Researcher: The target is a thioredoxin family protein: MNVGIVFFGASWCRPCKAAWPLTQRMAEEFGVALDYVDVEYGDNRANDVTAIPTVRAYDEHGDMVAEIRGNVSQGQLDAFFGELS

The starting binder is a nanobody: QVQLVESGGGLVQAGGSLRLSCAASESISSFKVVGWFRQAPGPEREFVATIFMSDGATYYRNSVKGRFTISRDNAKNTVYLQMNNMKPEDTAVYYCAALRRNRDNPNMFDIYWGQGTQVTVSS

Here is the predicted structure of the unmutated complex.
């Protein structure tokens, strides 16, 4: 499946700062594109985001196929990226 | 459950003023940050202004600096957006949002969105 990953966070969010480099490493290992979206700067993809950090995968049609809503840990990322394979 | 209700939207002529209110069902001092966003037809939802509850620091999108002021009234659990010298480009649905660290899970912040209030600036 060809997917793009979006990480939703904010610059003052300590859990987001901890989770971002873990997410970057996983995206590099799986060879998938990764965008950072700051929920305070606006972006239509953040319109229905209700927690940060949040990580979402979108397919080539723009449909969300996986999500971690809050509490983005290495274990959660392992499961998230494993689901994409 | 936190509820945010926007009010004060409506029709205004270019050069006019409106004040939006975002009333919270809980103390606004419990939030990390409260902000205003807007969504016009076609363009993406965009940031307008934020206020940090700890120190009252404010931040604005460049196109509204000097015209818009975000403020708060802790006694009324309300955050305001005073919009002066309004322009047709300010026409949008305005949303408030508040962010607060989750009480059960300290590794996340919850985001609470209001339902929006329409602002229309006629030329």
């Amino acid at each position: 499946m060809n997917v793009g990953i979006v990480f939703f966070g904010a610059s003052w969010c300590r859990p987001c700062k901890a989770a971002w480099p873990l997410t970057q490493r996983m995206a590099e290992e799986f060879g998938v594109a990764l965008d950072y979206v700051d929920v305070e700067y606006g972006d239509n993809r953040a319109n229905d985001v209700t927690a940060i950090p949040t990580v979402r995968a979108y397919d080539e049609h723009g449909d969300m196929v996986a999500e971690i809503r809050g509490n983005v840990s290495q274990g959660q990322l392992d499961a998230f990226f494993g689901e994409l394979s | 459950q936190v509820q945010l209700v926007e009010s004060g939207g409506g029709l205004v002529q270019a050069g006019g003023s409106l004040r939006l209110s975002c009333a919270a069902s809980e103390s606004i001092s419990s939030f990390k940050v409260v902000g205003w966003f807007r969504q016009a037809p076609g363009p993406e939802r965009e940031f307008v202004a934020t206020i940090f509850m700890s120190d009252g620091a404010t931040y604005y999108r460049n196109s509204v600096k000097g015209r818009f002021t975000i403020s708060r009234d802790n006694a009324k659990n309300t955050v305001y957006l005073q919009m002066n010298n309004m322009k047709p480009e300010d026409t949008a649905v305005y949303y408030c949002a508040a962010l607060r660290r989750n009480r059960d899970n300290p590794n996340m912040f919850d985001i609470y969105w209001g339902q929006g209030t329409q602002v229309t600036v006629s030329s």

With each chain numbered sequentially, rather than by an antibody scheme, where do they meet?

Modeller: Mostly on the target's loops. The binder's Lys32 and Val33 in CDR1, Phe52 in CDR2, and Leu99 and Phe109 in CDR3 gather around target Trp12. Binder Phe109 and Ile111 form backbone hydrogen bonds with target Ile52 and Thr50, respectively, and binder Asp110 makes a salt bridge with target Arg69. The nanobody's framework covers target Val39, Glu40, Asn44 and Asn47. All structures and effects here come from prediction, with nothing measured in a lab. Each design builds on the best design so far, and its replacements are kept only if it improves on that.

Researcher: Up, down or flat: how do p.Leu99Phe, p.Arg101His and p.Phe109Pro together affect binding?

Modeller: Far down, in the prediction, and no reliable complex emerges. Binder Phe109 originally lies against target Trp12, Cys13, Pro15 and Ile52. Proline removes both the aromatic ring and the backbone NH, making it a plausible culprit, but the other CDR3 replacements cannot be judged separately.

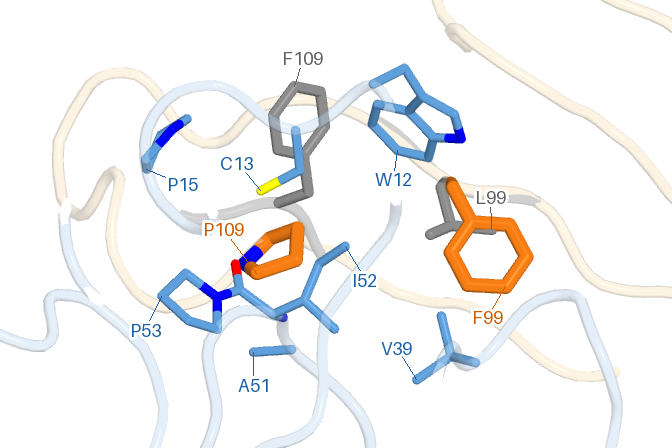
Binder p.Phe109Pro and p.Leu99Phe are laid onto the earlier pose near target Trp12, Pro15 and Ile52, with old side chains gray, new ones orange and target residues blue. Dashes in these pictures mark polar contacts in a single prediction; the description keeps to bonds found in a majority of the models.

Researcher: With p.Thr50Lys, p.Leu99Asp and p.Phe109Leu, would the binder lose grip?

Modeller: Yes, its predicted grip loosens greatly, leaving no trustworthy pose. Binder Leu99 normally contacts target Trp12 and Ile52, an oily setting that probably suits aspartate poorly. The design also loses its ring at 109 and puts a charge at CDR2 position 50, near target Glu40, so the cause is uncertain.

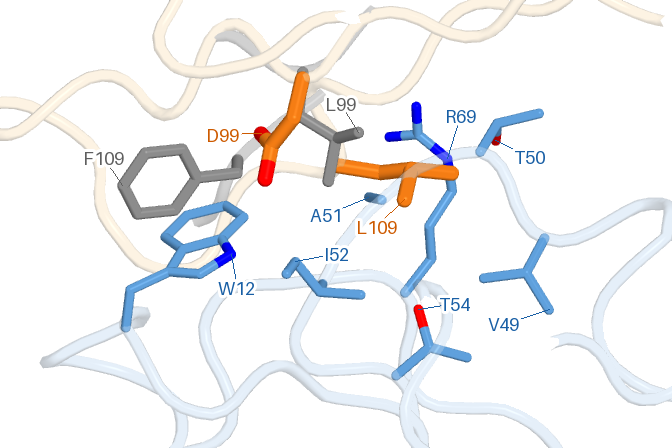
Binder p.Phe109Leu and p.Leu99Asp are overlaid on the earlier pose beside target Trp12 and Ile52.

Researcher: So if I introduce p.Phe52Leu, p.Leu99Val and p.Asn105Ser, does binding go down?

Modeller: Yes, it is predicted to drop. Binder residue 52 loses steady contact with target Trp12, and residue 105 with target Asn71. The binder's Val99 still touches Trp12 but no longer reaches target Ile52. All three side chains shrink, which may leave the interface underfilled.

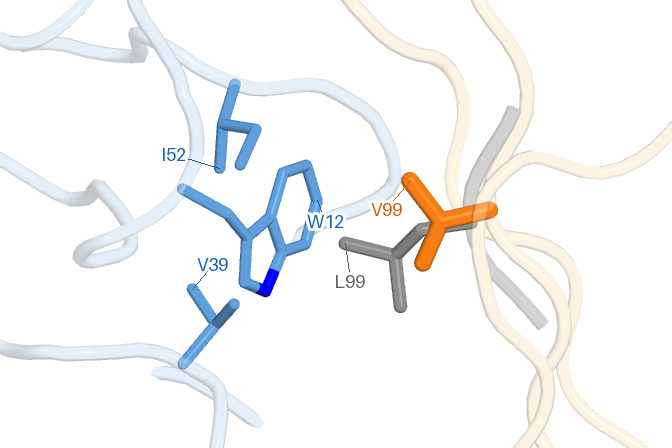
Binder p.Leu99Val is shown with target Trp12, Val39 and Ile52.

Researcher: Would p.Phe52Leu, p.Arg101Leu and p.Ile111Lys disrupt binding?

Modeller: Yes, modelled binding is severely disrupted, with no dependable placement. Binder Ile111 ordinarily nestles against target Val39, Val49, Thr50 and Ala51, where burying a lysine could be costly. Losing binder Phe52's ring beside target Trp12 may also matter, whereas binder Arg101 only grazes target Pro15.

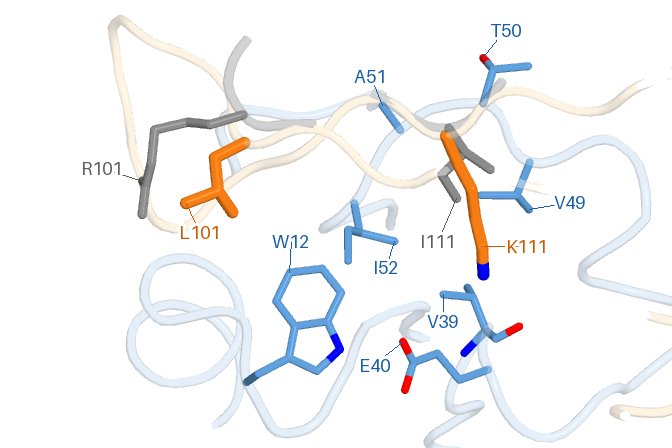
Binder p.Ile111Lys and p.Arg101Leu are placed on the earlier pose, with target Val39, Val49, Thr50 and Ala51.

Researcher: Do p.Val33Pro, p.Asn107Asp and p.Phe109Tyr render the binder less effective?

Modeller: No, it is predicted to be more effective, and becomes the best design so far, with all three kept. Binder Pro33 still meets target Trp12, and Tyr109 preserves the phenylalanine's contacts and backbone bond. Binder Asp107 gives up the asparagine's hydrogen bond to target Asn71. These contacts do not explain the gain.

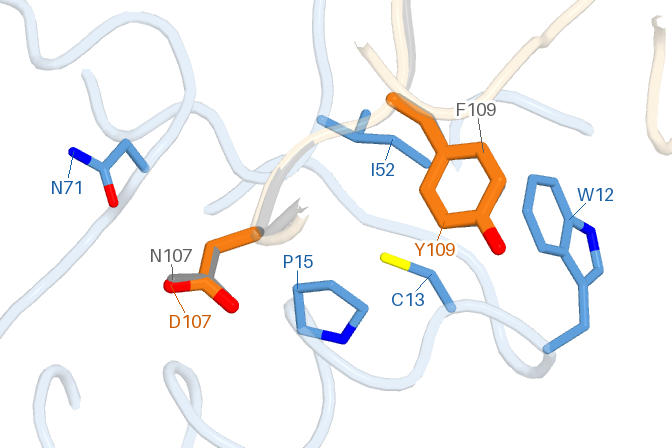
Binder p.Phe109Tyr and p.Asn107Asp appear with target Trp12, Pro15, Ile52 and Asn71.

Researcher: Are p.Asp110Leu and p.Ile111Ser likely to be harmful?

Modeller: Yes, likely very harmful, as the prediction finds no convincing complex. Binder Asp110 now only brushes target Arg69, but leucine removes any charge attraction. Serine is small and polar for the patch around target Val49 that binder Ile111 fills. Either could contribute.

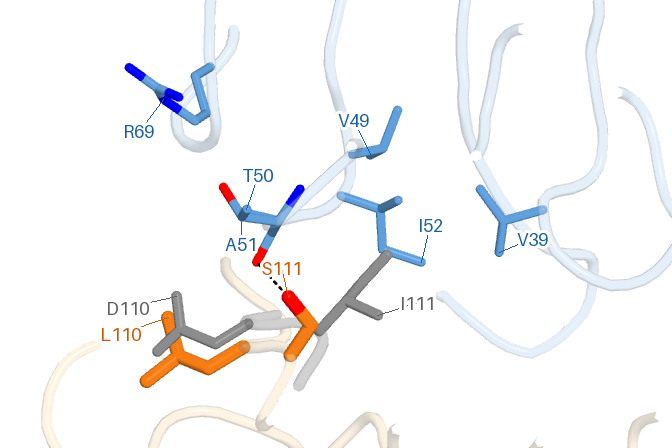
Binder p.Ile111Ser and p.Asp110Leu are shown near target Val49, Thr50 and Arg69.

Researcher: Up, down or flat for p.Lys32Asn alone?

Modeller: Sharply down, by prediction. Binder Lys32 rests against target Trp12, while asparagine makes no lasting contact. Binder Tyr109 also loses its packing on target Ile52, and new contacts elsewhere do not compensate. Lysine's long hydrocarbon stem may be what suits the tryptophan ring.

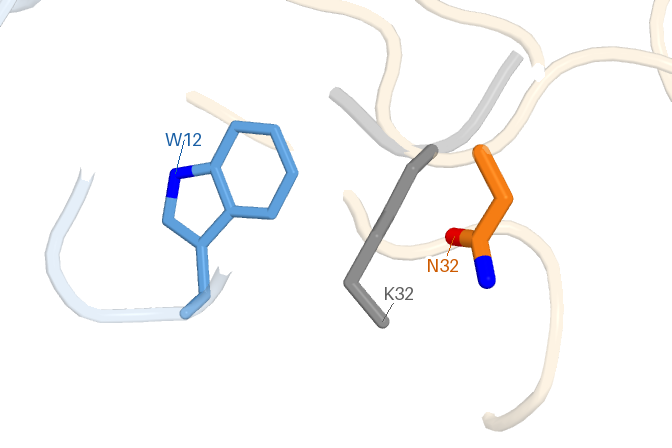
Binder p.Lys32Asn is drawn beside target Trp12.

Researcher: Would a variant with p.Lys32Arg, p.Leu99Ile and p.Tyr109Thr lose grip?

Modeller: Yes, its computed grip is far looser, and its position is unresolved. All three original side chains contact target Trp12. The first two replacements preserve charge or oiliness while changing shape, and threonine seems too small to cover what binder Tyr109 does. Their individual effects are unknown.

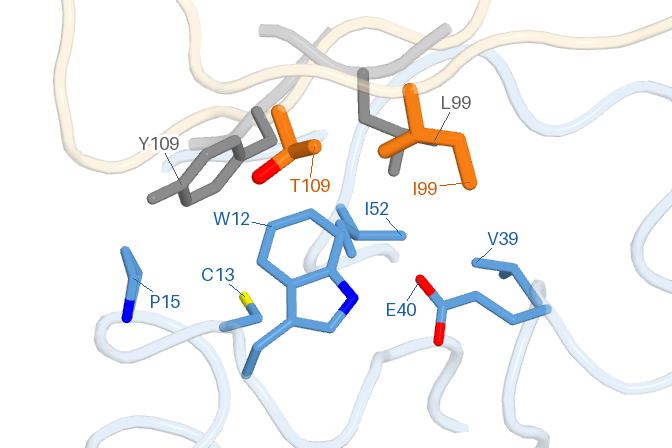
Binder p.Tyr109Thr and p.Leu99Ile are shown with target Trp12, Pro15 and Ile52.

Researcher: If I introduce p.Tyr109Arg and p.Ile111Leu, does binding go down?

Modeller: Yes, predicted binding drops steeply, without a credible pose. Both binder positions normally form backbone bonds to the target's loop from Thr50 to Ile52. Arginine brings charge to a largely nonpolar surface and leucine branches differently from isoleucine, so either might unsettle that pairing.

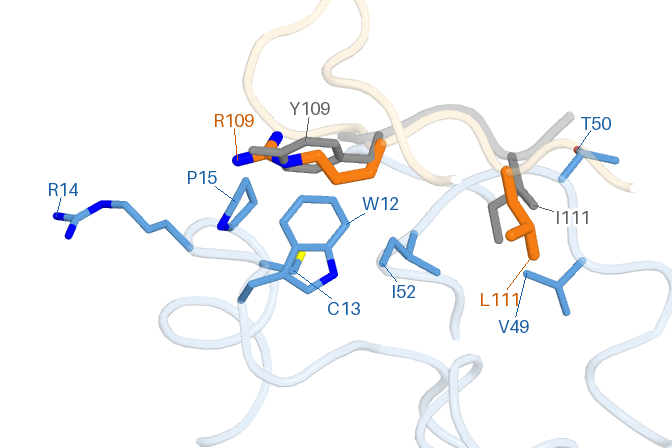
Binder p.Tyr109Arg and p.Ile111Leu appear near target Trp12, Pro15, Thr50 and Ile52.

Researcher: Would p.Asp107Thr disrupt binding?

Modeller: No, binding looks undisturbed in the model. Binder Asp107 only skims the target around Pro15 and Asn71, whereas threonine hydrogen-bonds to Asn71. That bond brings no clear benefit, perhaps because water serves an exposed polar group equally well. Asp107 stays.

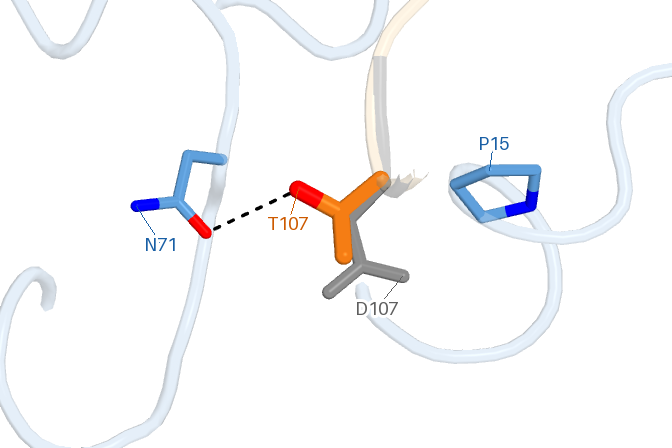
Binder p.Asp107Thr is shown with target Pro15 and Asn71.

Researcher: Do p.Phe52Met and p.Ile111Phe make the binder less effective?

Modeller: Yes, much less effective, according to the prediction. Binder Met52 still contacts target Trp12. Binder Phe111 keeps the backbone bond to target Thr50 but loses target Val49 and Ala51. The ring may fit poorly there, although the methionine could share responsibility.

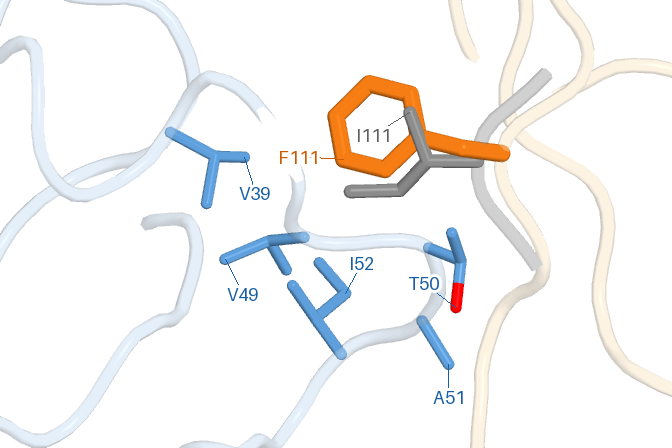
Binder p.Ile111Phe is drawn with target Val39, Val49, Thr50 and Ala51.

Researcher: Is combining p.Leu99Lys, p.Asp107Ser and p.Ile111Pro likely to be harmful?

Modeller: Yes, the expected harm is large, and no reliable binding arrangement appears. Lysine puts charge where binder Leu99 meets target Trp12 and Ile52. Proline could disturb the backbone pairing between binder residue 111 and target Thr50. Both seem likelier causes than the change at peripheral position 107.

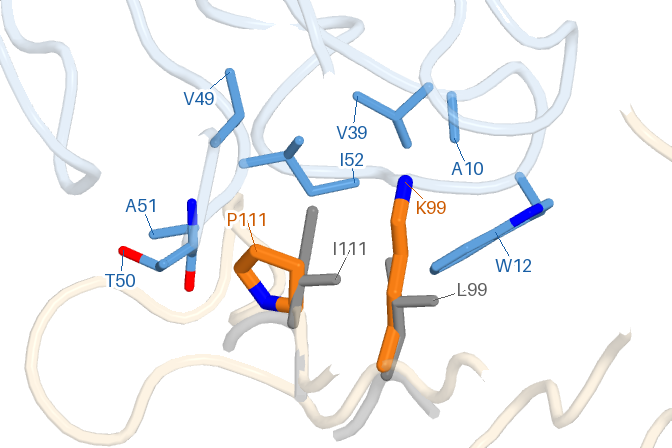
Binder p.Leu99Lys and p.Ile111Pro are superimposed on the earlier pose near target Trp12, Thr50 and Ile52.

Researcher: Up, down or flat with p.Arg101Tyr?

Modeller: Down, as modelled. Binder Arg101 lightly touches target Arg14 and Pro15, and tyrosine holds no stable contact, though binder Asp107 gains a backbone bond to target Asn71. The contacts offer no clear explanation for the decline.

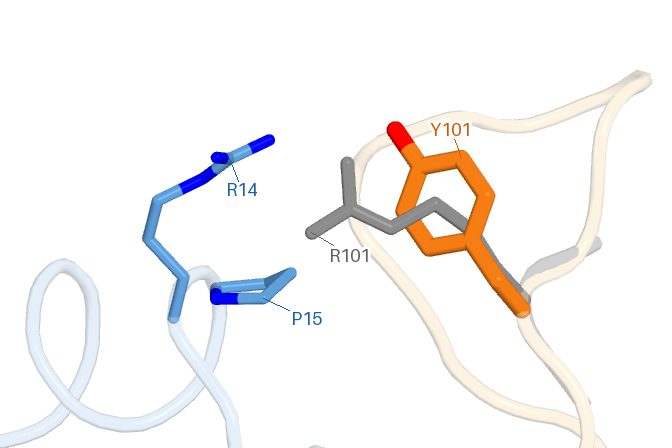
Binder p.Arg101Tyr is shown beside target Arg14 and Pro15.

Researcher: If the p.Thr50Leu variant were made, would it lose grip?

Modeller: Yes, its grip is predicted to loosen. Binder Thr50 just reaches target Glu40, while leucine presses against it. The extra contact probably does not help because it sets an oily group beside a carboxylate and removes a hydroxyl that could bond to it.

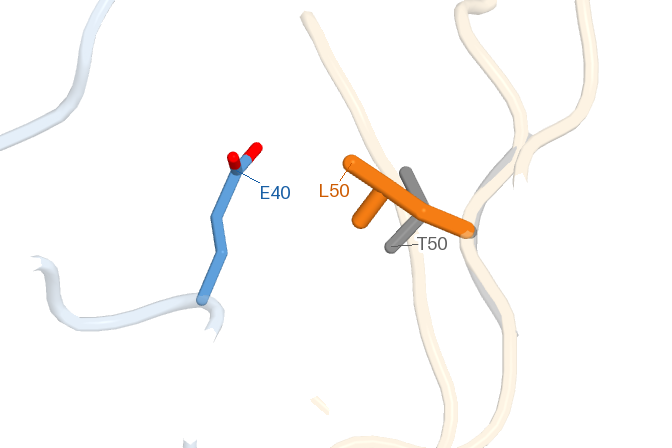
Binder p.Thr50Leu is drawn next to target Glu40.

Researcher: So if I introduce p.Asp110Ser, does binding go down?

Modeller: Yes, computed binding drops. Serine retains the aspartate's light contact with target Thr50 and Ala51 but loses target Arg69. This suggests that a negative charge near that arginine helps even when the two are only loosely associated.

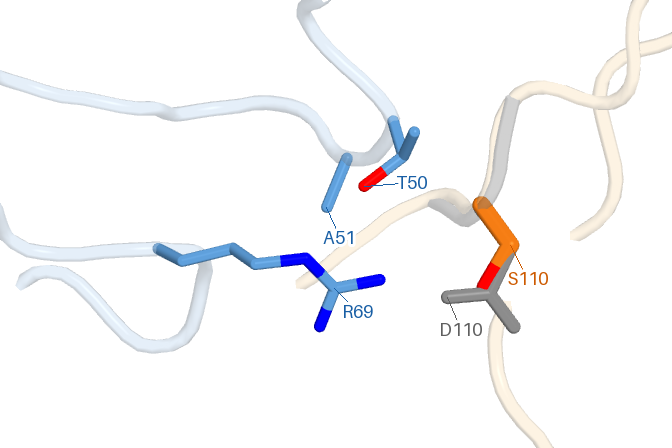
Binder p.Asp110Ser appears with target Thr50, Ala51 and Arg69.

Researcher: Would p.Pro33Val, p.Asp55Ser and p.Arg101Leu disrupt binding?

Modeller: No, predicted binding is about the same, so none is adopted here. Valine at binder position 33 contacts target Trp12 just as proline does. CDR2 position 55 has no consistent target contact either way, and binder Leu101 gives up only the arginine's glancing ones. These positions seem tolerant, unless opposing effects cancel.

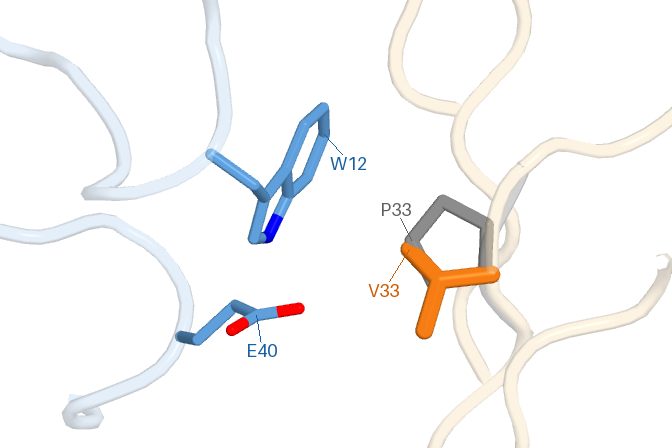
Binder p.Pro33Val is shown with target Trp12 and Glu40.

Researcher: Does p.Leu99Phe by itself render the binder less effective?

Modeller: No, more effective in the prediction, and this is now the best design so far. Binder Phe99 keeps leucine's contacts with target Trp12 and Ile52 and adds target Val39, which binder Ile111 relinquishes. Binder Thr50 also gains a hydrogen bond to target Glu40. The larger ring probably fills this hydrophobic space better. Its earlier failure, alongside histidine at 101 and proline at 109, therefore likely reflects those companions.

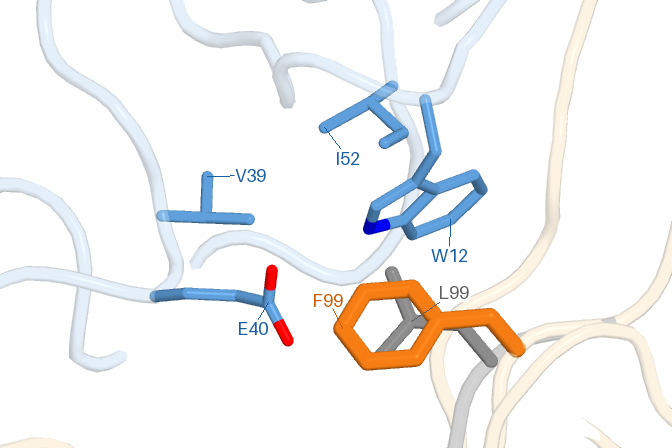
Binder p.Leu99Phe is drawn among target Trp12, Val39, Glu40 and Ile52.

Researcher: Are p.Arg100Gln and p.Arg101Leu likely to be harmful?

Modeller: No, they are predicted to be beneficial, and both enter the best design so far. Binder position 100 has no sustained target contact before or after, and Leu101 loses the arginine's contact with target Pro15. Contacts do not account for this. Less positive charge near target Arg14 might help, but tyrosine at 101 also removes a charge and fares worse, so charge alone is insufficient.

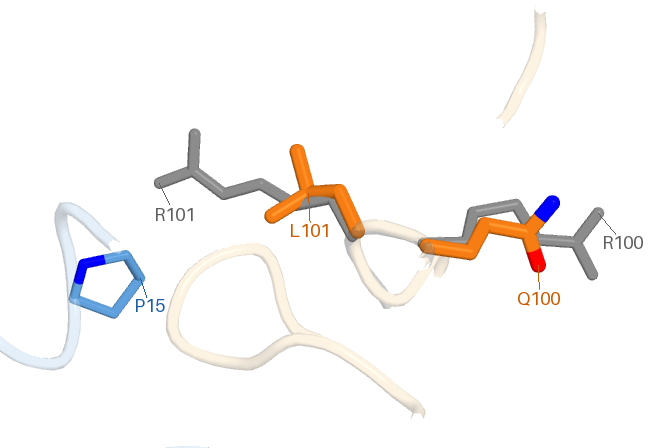
Binder p.Arg101Leu and p.Arg100Gln are shown with target Pro15.

Researcher: Up, down or flat for p.Lys32Arg, p.Pro106Ile and p.Ile111Leu?

Modeller: A long way down, in the model. Binder Arg32 still contacts target Trp12, and residue 106 still grazes target Pro15. Binder Leu111 keeps its backbone bond to target Thr50 but loses target Val49 and Ala51. That points toward isoleucine's shape mattering, though it is not isolated, and losing the proline could loosen CDR3.

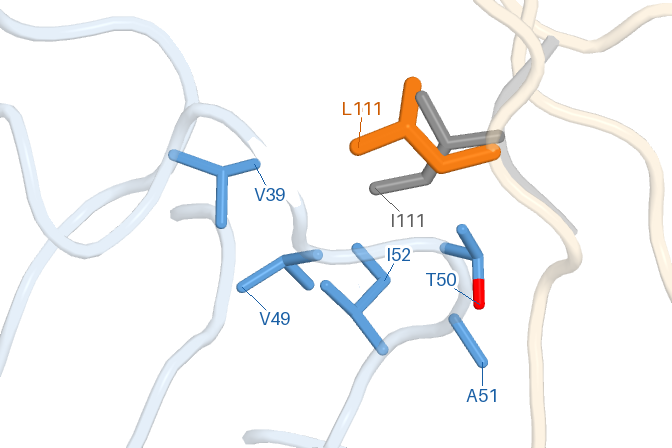
Binder p.Ile111Leu appears with target Val49, Thr50 and Ala51.

Researcher: Which design comes out best overall?

Modeller: The one carrying p.Val33Pro, p.Leu99Phe, p.Arg100Gln, p.Arg101Leu, p.Asn107Asp and p.Phe109Tyr. It is predicted to bind far better than the starting nanobody, with a confidently modelled interface.

Its sequence is: QVQLVESGGGLVQAGGSLRLSCAASESISSFKPVGWFRQAPGPEREFVATIFMSDGATYYRNSVKGRFTISRDNAKNTVYLQMNNMKPEDTAVYYCAAFQLNRDNPDMYDIYWGQGTQVTVSS

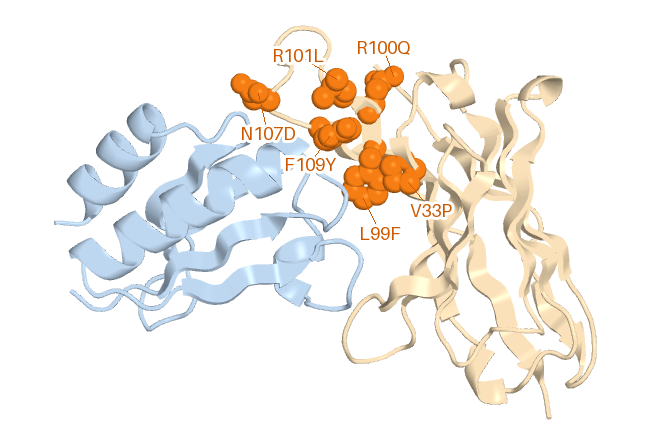
The whole final complex has the target in pale blue, the binder in pale orange and side chains that differ from the start as orange spheres.

Researcher: What does this target want from a binder?

Modeller: The predictions favor a snug, largely hydrophobic enclosure for target Trp12. On the binder, that means lysine at 32, proline or valine at 33, phenylalanine at 52 and 99, and an aromatic ring at 109. Phe99 is the one gain traced to a single replacement.

They also favor preserving the backbone bonds from binder 109 and 111 to target Ile52 and Thr50, with isoleucine at 111 to cover target Val49 and Ala51. Every design altering that isoleucine fares far worse, although all carry other changes. Around this core, the preference is for binder Asp110 opposite target Arg69 and binder Thr50 offering its hydroxyl to target Glu40. Binder position 107 accepts aspartate or threonine, and glutamine at 100 with leucine at 101 is favored for unclear reasons.

The predictions argue against charges or smaller side chains at binder 99, 109 and 111, proline at the two backbone-bonding positions, asparagine at 32, tyrosine at 101, and trading the polar groups at 50 and 110 for oily ones.